A nanobody against a KTSC domain-containing protein

The target was a KTSC domain-containing protein from Candidatus Thermoplasmatota, and the chain used may represent one domain of it. The binding site lay where strands meet helical surface, bringing together aromatic and aliphatic side chains with a few polar neighbors.

Target sequence: MKNTHEHIWVWVQDSLLYKAVYRLKDCSFIVYNDQDEVILRYTGVTPEQLEQLQRMFVRIGAKQLPNQAAPFTYL

Starting nanobody (VHH) sequence: QWQLVESGGGLVQAGGSLRLSCTASGFIFRFYSMGWYRQTAGNEREWVAFINFLGNTNYADSVKGRFTISRDNAKNTVYLQMNSLKPEDTAVYYCAAVATLDPVKNAADMDYWGQGTPVTVSS

Structure prediction before any mutation:
Amino acid sequence: MKNTHEHIWVWVQDSLLYKAVYRLKDCSFIVYNDQDEVILRYTGVTPEQLEQLQRMFVRIGAKQLPNQAAPFTYL
Amino acid sequence: QWQLVESGGGLVQAGGSLRLSCTASGFIFRFYSMGWYRQTAGNEREWVAFINFLGNTNYADSVKGRFTISRDNAKNTVYLQMNSLKPEDTAVYYCAAVATLDPVKNAADMDYWGQGTPVTVSS
């Protein structure tokens, strides 16, 4: 059963690797660069907007990681 | 340094069309929402159209059905196609960027601004 707390995507744009994390618990959407630095932070991202995010990530060819695998996650 | 550069403004007769462009640099355009605003002398900037980074659009009532906002993420560019222009559309048009998904109608809430491109619609 997938962990519904987080949705994680990775993709390449202009030869740079990016990661995005959506957290259901606080409705946050955060984008990281390949050095795990936060480059964008959104709050208030609703479940309806999450569906739109998922469609966008499919369109750009992003890979969705399993909930428990977050190679760019920073503590 | 971030930059937004508008182009495509000019003089056009009523009923005519113009397409404005706004090209971004110095920030990650794909994850910014974009808006067009316009201003006449002595007035505050008026919201015209908004496109969030997911592609959802919103329009001011005065331009619905006549104006279309679109974006090309590969070119870091947002467009405003203006059809059926009226003399009351005469203004300086500004593009602006913000990191939010919901439409931002209040100009004070935008993060980055272009320099503006003038549009004159003659009768």
């Amino acid at each position: 059963m997938k962990n519904t707390h987080e949705h994680i995507w990775v993709w390449v744009q202009d030869s740079l690797l990016y990661k995005a994390v959506y957290r259901l618990k606080d409705c946050s959407f955060i984008v990281y660069n390949d050095q795990d630095e936060v480059i964008l932070r959104y709050t208030g991202v609703t479940p309806e907007q999450l569906e739109q995010l998922q469609r966008m990530f499919v369109r750009i060819g992003a890979k969705q990681l399993p909930n428990q695998a977050a190679p760019f996650t920073y503590l | 340094q971030w930059q937004l550069v508008e182009s495509g403004g000019g003089l056009v007769q009523a009923g005519g069309s113009l397409r404005l462009s706004c090209t971004a640099s110095g920030f990650i355009f794909r994850f910014y929402s974009m808006g067009w605003y316009r201003q006449t002398a002595g007035n505050e900037r008026e919201w015209v159209a908004f496109i969030n980074f997911l592609g959802n659009t919103n329009y001011a009532d005065s331009v619905k059905g006549r104006f279309t906002i679109s974006r090309d993420n590969a070119k870091n560019t947002v467009y405003l196609q203006m059809n059926s222009l009226k003399p009351e559309d005469t203004a300086v048009y500004y593009c602006a960027a913000v990191a939010t998904l919901d439409p931002v109608k209040n100009a004070a809430d935008m993060d980055y601004w272009g320099q503006g491109t003038p549009v004159t619609v003659s009768s």

Residues are numbered sequentially along each chain, without an antibody numbering scheme. The target's strands supplied Trp11, Tyr18, Phe29, Ile39, Leu40 and Tyr42, while its helical portion supplied Gln49, Gln52, Leu53, Met56, Phe57 and Ile60. The nanobody met this surface with all three binding loops, CDR1, CDR2 and CDR3.

Every structure here was modelled, and every outcome is a prediction from a computed interface score, not a measurement. All substitutions were made in the binder, and each design was built on the running best and compared with it.

1. F53D replaced binder Phe53 in CDR2, whose ring lay against target Phe29, Tyr42, Leu53 and Met56. The modelled interface deteriorated, and the starting sequence remained the running best. No reliable pose was found for the variant. Aspartate is short and polar, and probably could not stand in for a ring that spanned nonpolar side chains from both strand and helix.

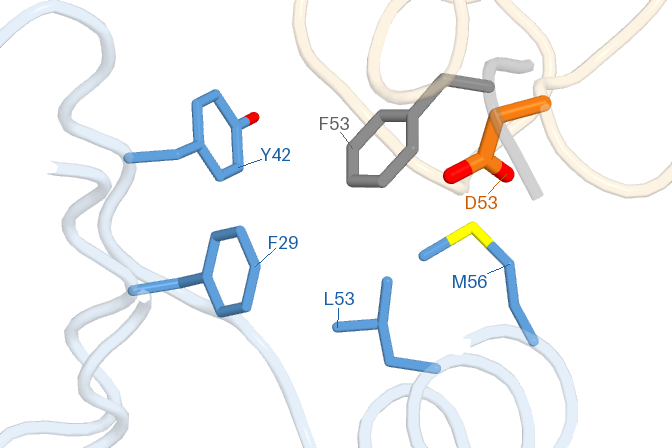
Binder substitution F53D, with the old side chain in gray, the new one in orange, and target Phe29, Tyr42, Leu53 and Met56 in blue. In every panel, a dashed line is a polar contact in that particular model; the text goes by what most predictions agree on, which may be fewer bonds.

2. T100R lengthened binder Thr100 in CDR3, a residue that only grazed target Tyr42. Computed binding went up, and this design became the running best. Arg100 touched Tyr42 just as lightly, so the contacts did not explain the gain. A flexible, well-solvated side chain may have suited this part of the loop better than a β-branched threonine.

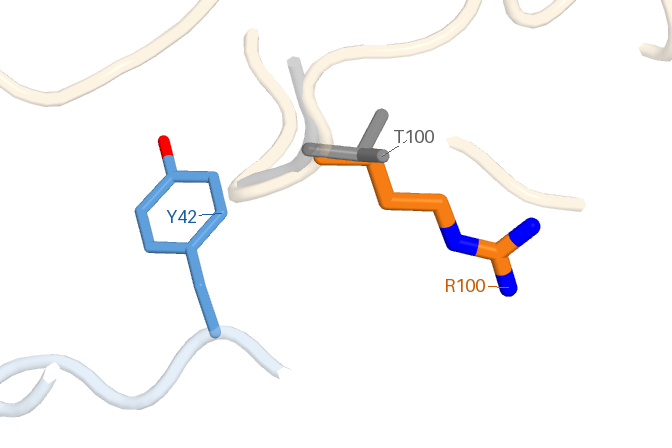
Binder substitution T100R beside target Tyr42.

3. Y32L exchanged binder Tyr32 in CDR1, which rested on target Leu40, for an aliphatic residue. The design was inferior by the score. Leu32 made only glancing contact with target Leu40 and Tyr42, although binder Ile28 gained contact with target Leu40, and binder Arg30 with target Met56. Hydrophobicity alone apparently did not replace the reach and flat face of the ring.

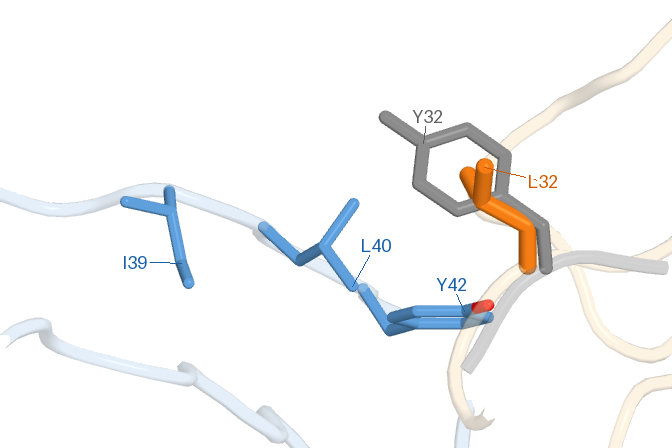
Binder substitution Y32L near target Ile39, Leu40 and Tyr42.

4. Y32E put an acidic side chain where binder Tyr32 met target Leu40. The calculation disfavored it. Glu32 merely brushed target Leu40 and Tyr42. A carboxylate prefers water to a leucine side chain, but the similar result with Y32L suggested that lost packing could account for the decline without invoking charge.

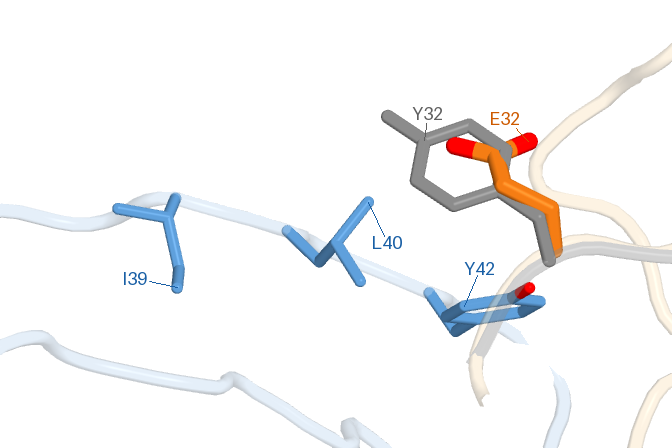
Binder substitution Y32E with target Ile39, Leu40 and Tyr42.

5. R100P introduced proline in place of binder Arg100, which lay in marginal contact with target Tyr42. A large predicted loss followed, and the nanobody could not be placed with confidence. Since arginine had contributed little direct contact, the cause may have been in the backbone. Proline restricts rotation and lacks an amide hydrogen, so it could have displaced the neighboring binder residues Ala99 and Leu101 from the target.

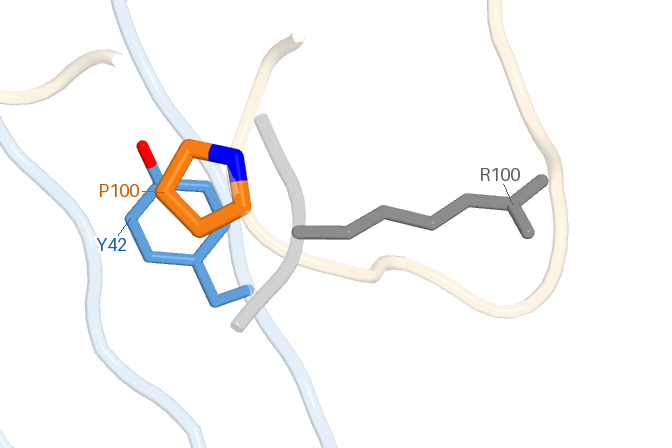
Binder substitution R100P next to target Tyr42.

6. F31L/S33D altered two CDR1 residues. Binder Phe31 nestled among target Trp11, Phe29, Leu40, Met56 and Phe57 and made a backbone hydrogen bond to target Tyr42, which binder Ser33 only skimmed. The modelled interface deteriorated sharply, leaving no dependable pose. Leucine may have underfilled the hydrophobic pocket, or aspartate may have brought a charge too close to it; the two effects could not be separated.

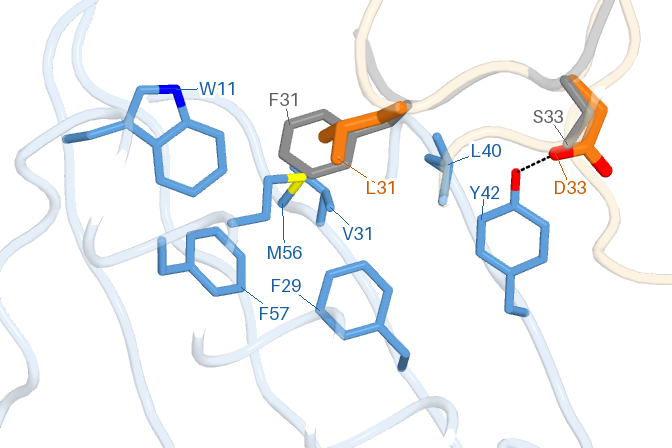
Binder substitutions F31L/S33D among target Trp11, Phe29, Leu40, Tyr42, Met56 and Phe57.

7. Y32N substituted a small, neutral amide for the ring that binder Tyr32 laid against target Leu40. Computed binding went down. Asn32 scarcely reached target Leu40 and Tyr42. Binder Phe27 picked up target Tyr18 and Ile39, but binder Ile28 left Tyr18, and binder Asn56 lost its hydrogen bond to target Gln52. The rearranged contacts seemingly failed to compensate for the missing ring.

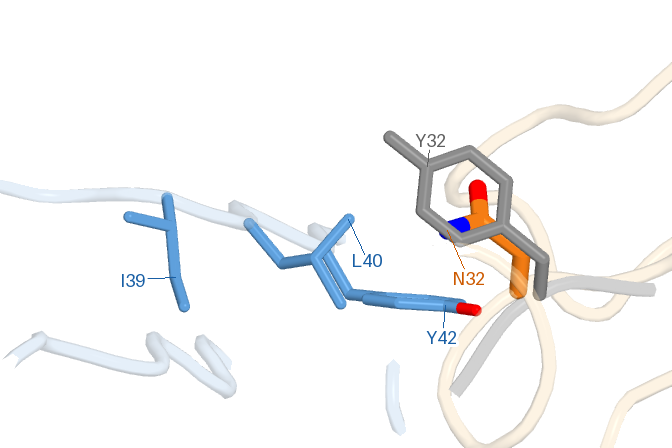
Binder substitution Y32N beside target Ile39, Leu40 and Tyr42.

8. F31L/A99W shrank binder Phe31, in the pocket around target Trp11 and Phe29, and enlarged binder Ala99, which sat against target Tyr42. The pair was strongly disfavored by the calculation and gave no trustworthy pose. This design shared F31L with design 6, which cast suspicion on the loss of Phe31, although a bulky tryptophan could also have crowded the interface.

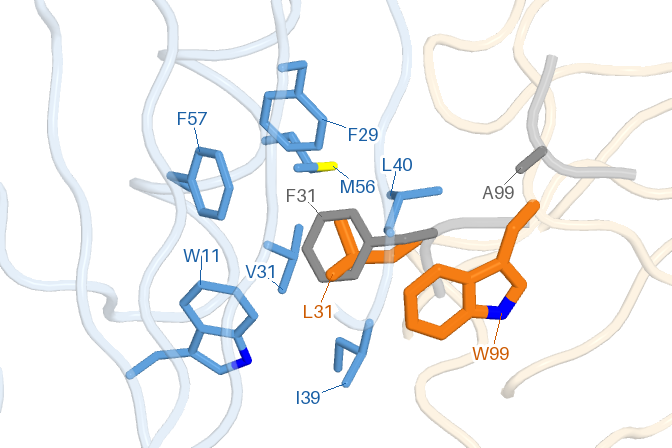
Binder substitutions F31L/A99W with target Trp11, Phe29, Ile39, Leu40, Met56 and Phe57.

9. F31M/L54N placed methionine in the pocket occupied by binder Phe31 and asparagine at binder Leu54, which leaned on target Gln52 and Leu53. The design was far inferior by the score, and its binding geometry was uncertain. Methionine is nonpolar but lacks a rigid aromatic face, while asparagine offers the helix less nonpolar surface than leucine. Either change, or both, could have been responsible.

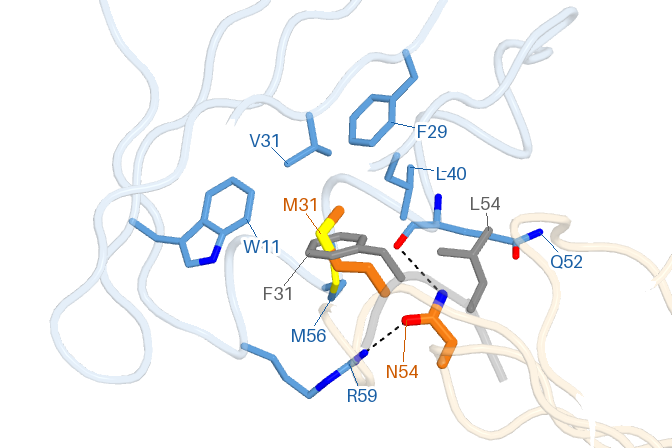
Binder substitutions F31M/L54N near target Trp11, Phe29, Leu40, Gln52 and Met56.

10. A99K extended binder Ala99, a neighbor of target Tyr42, into a long, basic side chain. Computed binding was essentially unchanged, and the running best kept alanine. Lys99 lay against target Leu40 as well as Tyr42, and binder Leu54 gained contact with target Gln49. There appeared to be room for a flexible chain, but the cost of ordering and partly desolvating lysine may have offset the added packing.

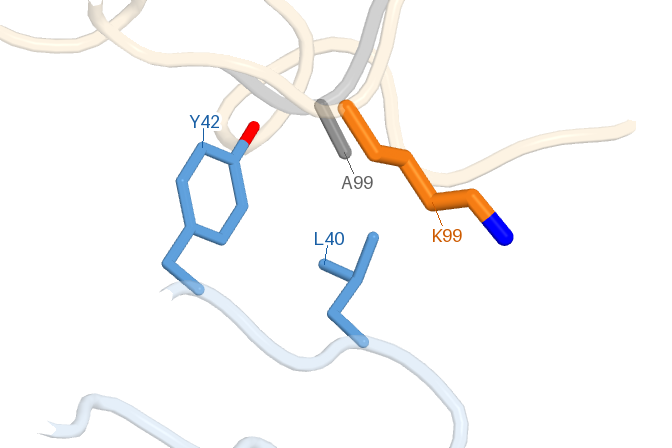
Binder substitution A99K beside target Leu40 and Tyr42.

11. L54A/R100V trimmed binder Leu54, which contacted target Gln52 and Leu53, and replaced binder Arg100 at the fringe of target Tyr42. Computed binding fell steeply, with no reliable pose to inspect. Alanine may have been too short to reach the helix, and valine restored the β-branching that the original threonine had at position 100. Neither substitution was tested alone.

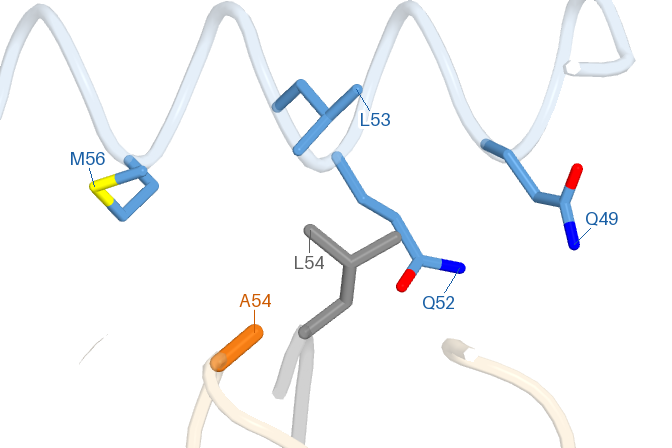
Binder substitution L54A with target Gln49, Gln52, Leu53 and Met56.

12. Y32I/R100Y removed the ring of binder Tyr32 from target Leu40 and introduced one at binder Arg100, which lightly touched target Tyr42. The outcome was a predicted loss. Ile32 made only faint contact with target Leu40 and Tyr42, as did Tyr100 with target Tyr42 and Thr43. Weakened packing at position 32 matched the earlier single substitutions, though losing arginine may also have contributed.

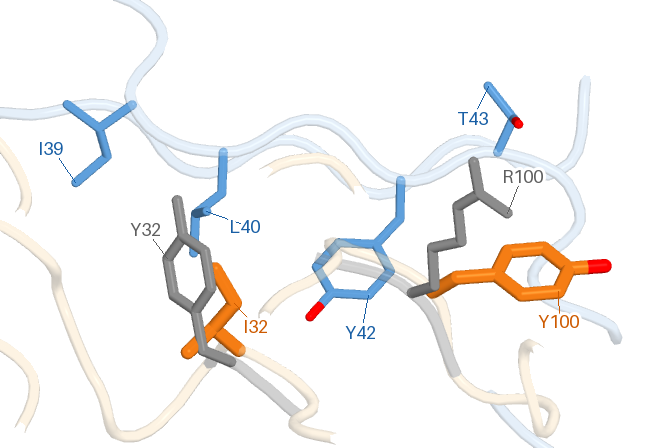
Binder substitutions Y32I/R100Y near target Ile39, Leu40, Tyr42 and Thr43.

13. F31I/F53R replaced binder Phe31 and Phe53, two rings that shared target Phe29 and Met56 among their partners. The modelled interface deteriorated greatly, and no convincing pose emerged. The rings had probably formed one continuous hydrophobic patch, which a smaller, branched isoleucine and a charged arginine together would reproduce poorly.

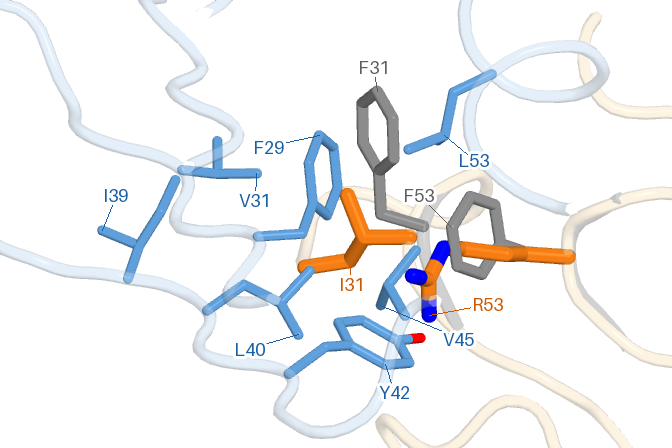
Binder substitutions F31I/F53R, laid onto the earlier design's pose, with target Phe29, Leu40, Tyr42, Val45 and Leu53.

14. F53G/L101N removed the side chain of binder Phe53 from target Phe29, Tyr42, Leu53 and Met56, and put an amide at binder Leu101, which contacted target Tyr42 and Val45. The calculation heavily disfavored the design and could not settle on a pose. Both substitutions presumably withdrew nonpolar cover from Tyr42, and glycine may also have loosened CDR2. The separate importance of Leu101 remained unknown.

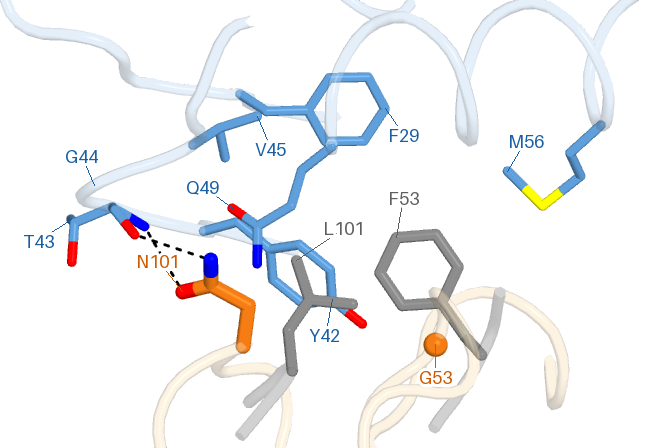
Binder substitutions F53G/L101N among target Phe29, Tyr42, Val45, Gln49 and Met56.

15. Y32G deleted the side chain with which binder Tyr32 covered target Leu40. By the score, this design was inferior to the running best. Gly32 had only a slight contact with target Tyr42, while binder Phe27 came to rest on Leu40. Aliphatic, acidic, amide and glycine replacements had now all fallen short, suggesting that the size and shape of tyrosine mattered here.

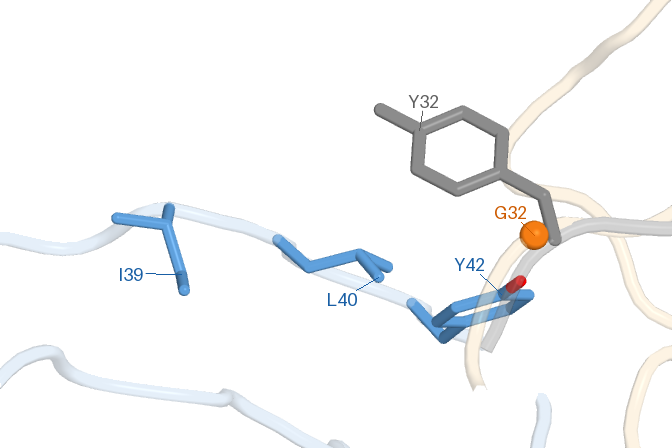
Binder substitution Y32G near target Ile39, Leu40 and Tyr42.

16. I28L shifted the branch point of binder Ile28, a CDR1 residue lying against target Tyr18 and Ile39. The modelled interface improved, and Leu28 joined Arg100 in the running best. Leucine kept the contact with Tyr18 but not that with Ile39 in this model, so added contacts did not explain the result. It may have fitted the tyrosine ring more comfortably or eased the local backbone.

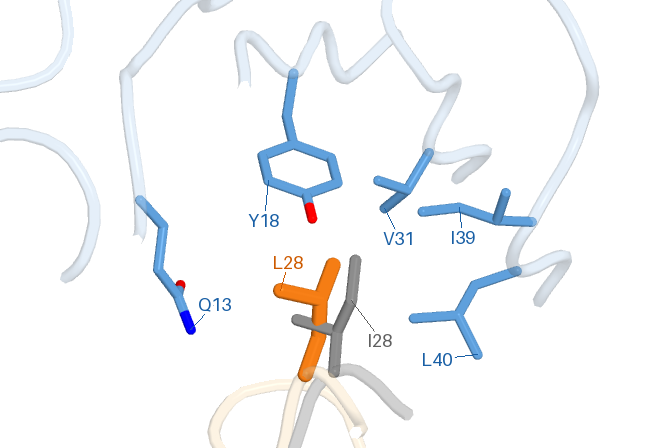
Binder substitution I28L with target Gln13, Tyr18, Val31, Ile39 and Leu40.

17. L28A/F31P shortened binder Leu28, the partner of target Tyr18, and put proline at binder Phe31, which filled the hydrophobic pocket and made the backbone hydrogen bond to target Tyr42. The predicted loss was large, and the pose could not be trusted. Proline would be expected to leave much of the pocket empty and might distort CDR1, while alanine would offer Tyr18 little surface. Their shares of the loss were unresolved.

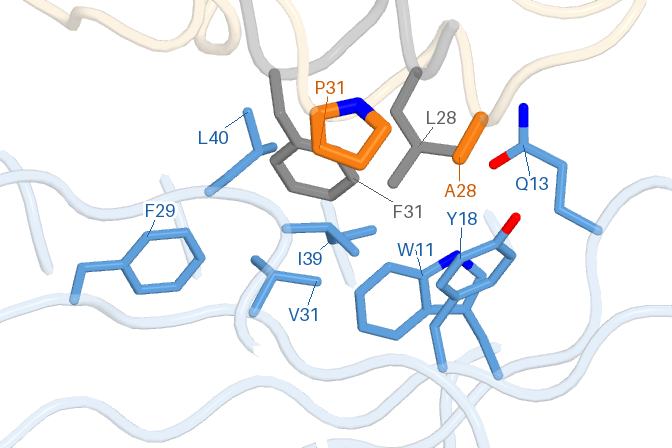
Binder substitutions L28A/F31P near target Trp11, Tyr18, Phe29, Ile39 and Leu40.

18. R30M/V104P changed binder Arg30, which lay along target Met56 and Ile60, and binder Val104, a CDR3 residue with no persistent target contact. The calculation favored the pair, and both were carried into the running best. Met30 contacted the same two target residues, while Pro104 likewise had no steady partner. Methionine may have matched this nonpolar patch better than a charged residue, and proline may have stiffened CDR3, but neither could be credited individually.

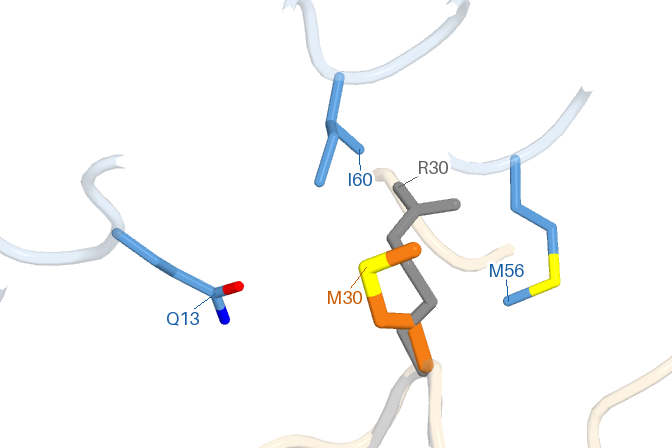
Binder substitution R30M beside target Gln13, Met56 and Ile60.

19. F53N placed a neutral amide at binder Phe53, still seated against target Phe29, Tyr42, Leu53 and Met56. Computed binding dropped sharply. Asn53 formed a hydrogen bond to Tyr42 in place of that packing. Binder Met30 and Leu101 gained contacts with target Trp11 and Gln49, respectively, but binder Leu54 lost a backbone hydrogen bond to target Gln52, and binder Ala99 came away from Tyr42. Because aspartate had also been disfavored, the likely common cause was loss of the large hydrophobic ring.

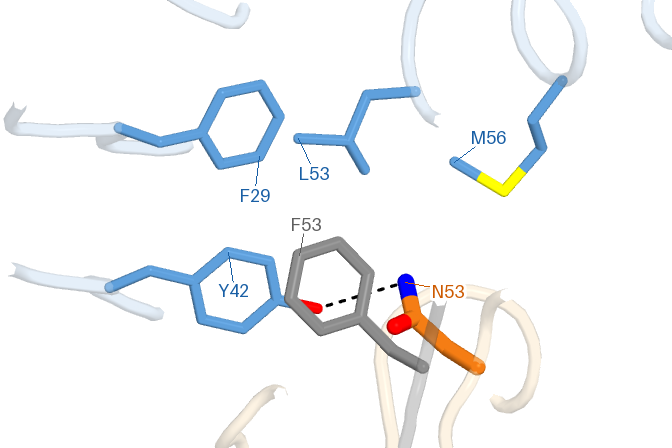
Binder substitution F53N among target Phe29, Tyr42, Leu53 and Met56.

The best design overall was design 18, which carried I28L/R30M/T100R/V104P. It was far superior to the starting nanobody by the score, although its interface was predicted with only moderate confidence.

Final sequence: QWQLVESGGGLVQAGGSLRLSCTASGFLFMFYSMGWYRQTAGNEREWVAFINFLGNTNYADSVKGRFTISRDNAKNTVYLQMNSLKPEDTAVYYCAAVARLDPPKNAADMDYWGQGTPVTVSS

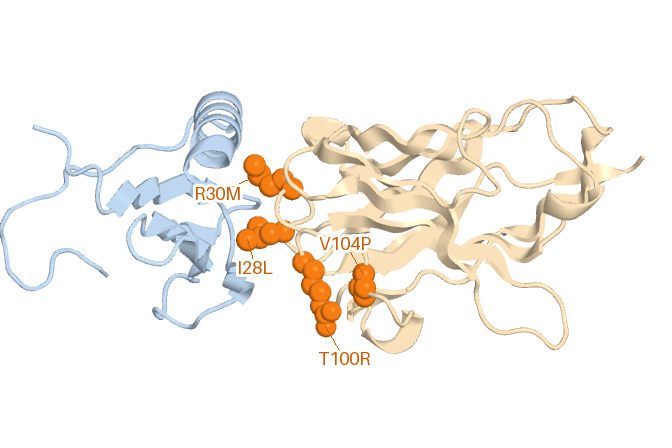
The final complex, with the target in pale blue, the binder in pale orange, and the side chains changed by I28L/R30M/T100R/V104P as orange spheres.

The predictions favored a binder with an aromatic center. In the final model, binder Phe31 occupied the pocket formed by target Trp11, Phe29, Leu40, Met56 and Phe57, with a backbone hydrogen bond to target Tyr42. Binder Phe53 covered target Phe29, Tyr42, Leu53 and Met56, and binder Tyr32 rested on target Leu40. Single substitutions supported keeping Phe53 and Tyr32. The case for Phe31 was less direct: every design that replaced it suffered a large predicted loss, but each also carried a second substitution.

Around this center, the favored design used nonpolar side chains of moderate size. Binder Leu28 met target Tyr18 and, in the final model, Ile39; binder Met30 met target Met56 and Ile60; binder Leu54 lay along target Gln49, Gln52 and Leu53; and binder Leu101 met target Tyr42 and Val45. Elsewhere in CDR3, position 99 accepted alanine or lysine, position 100 did best with arginine, and Pro104 was favored in company with Met30.

The calculations argued against small polar residues at binder position 53, nonaromatic replacements at 32 and probably 31, and proline at 100. On this surface, a new hydrogen bond or an extra peripheral contact was not predicted to repay the loss of a well-seated ring.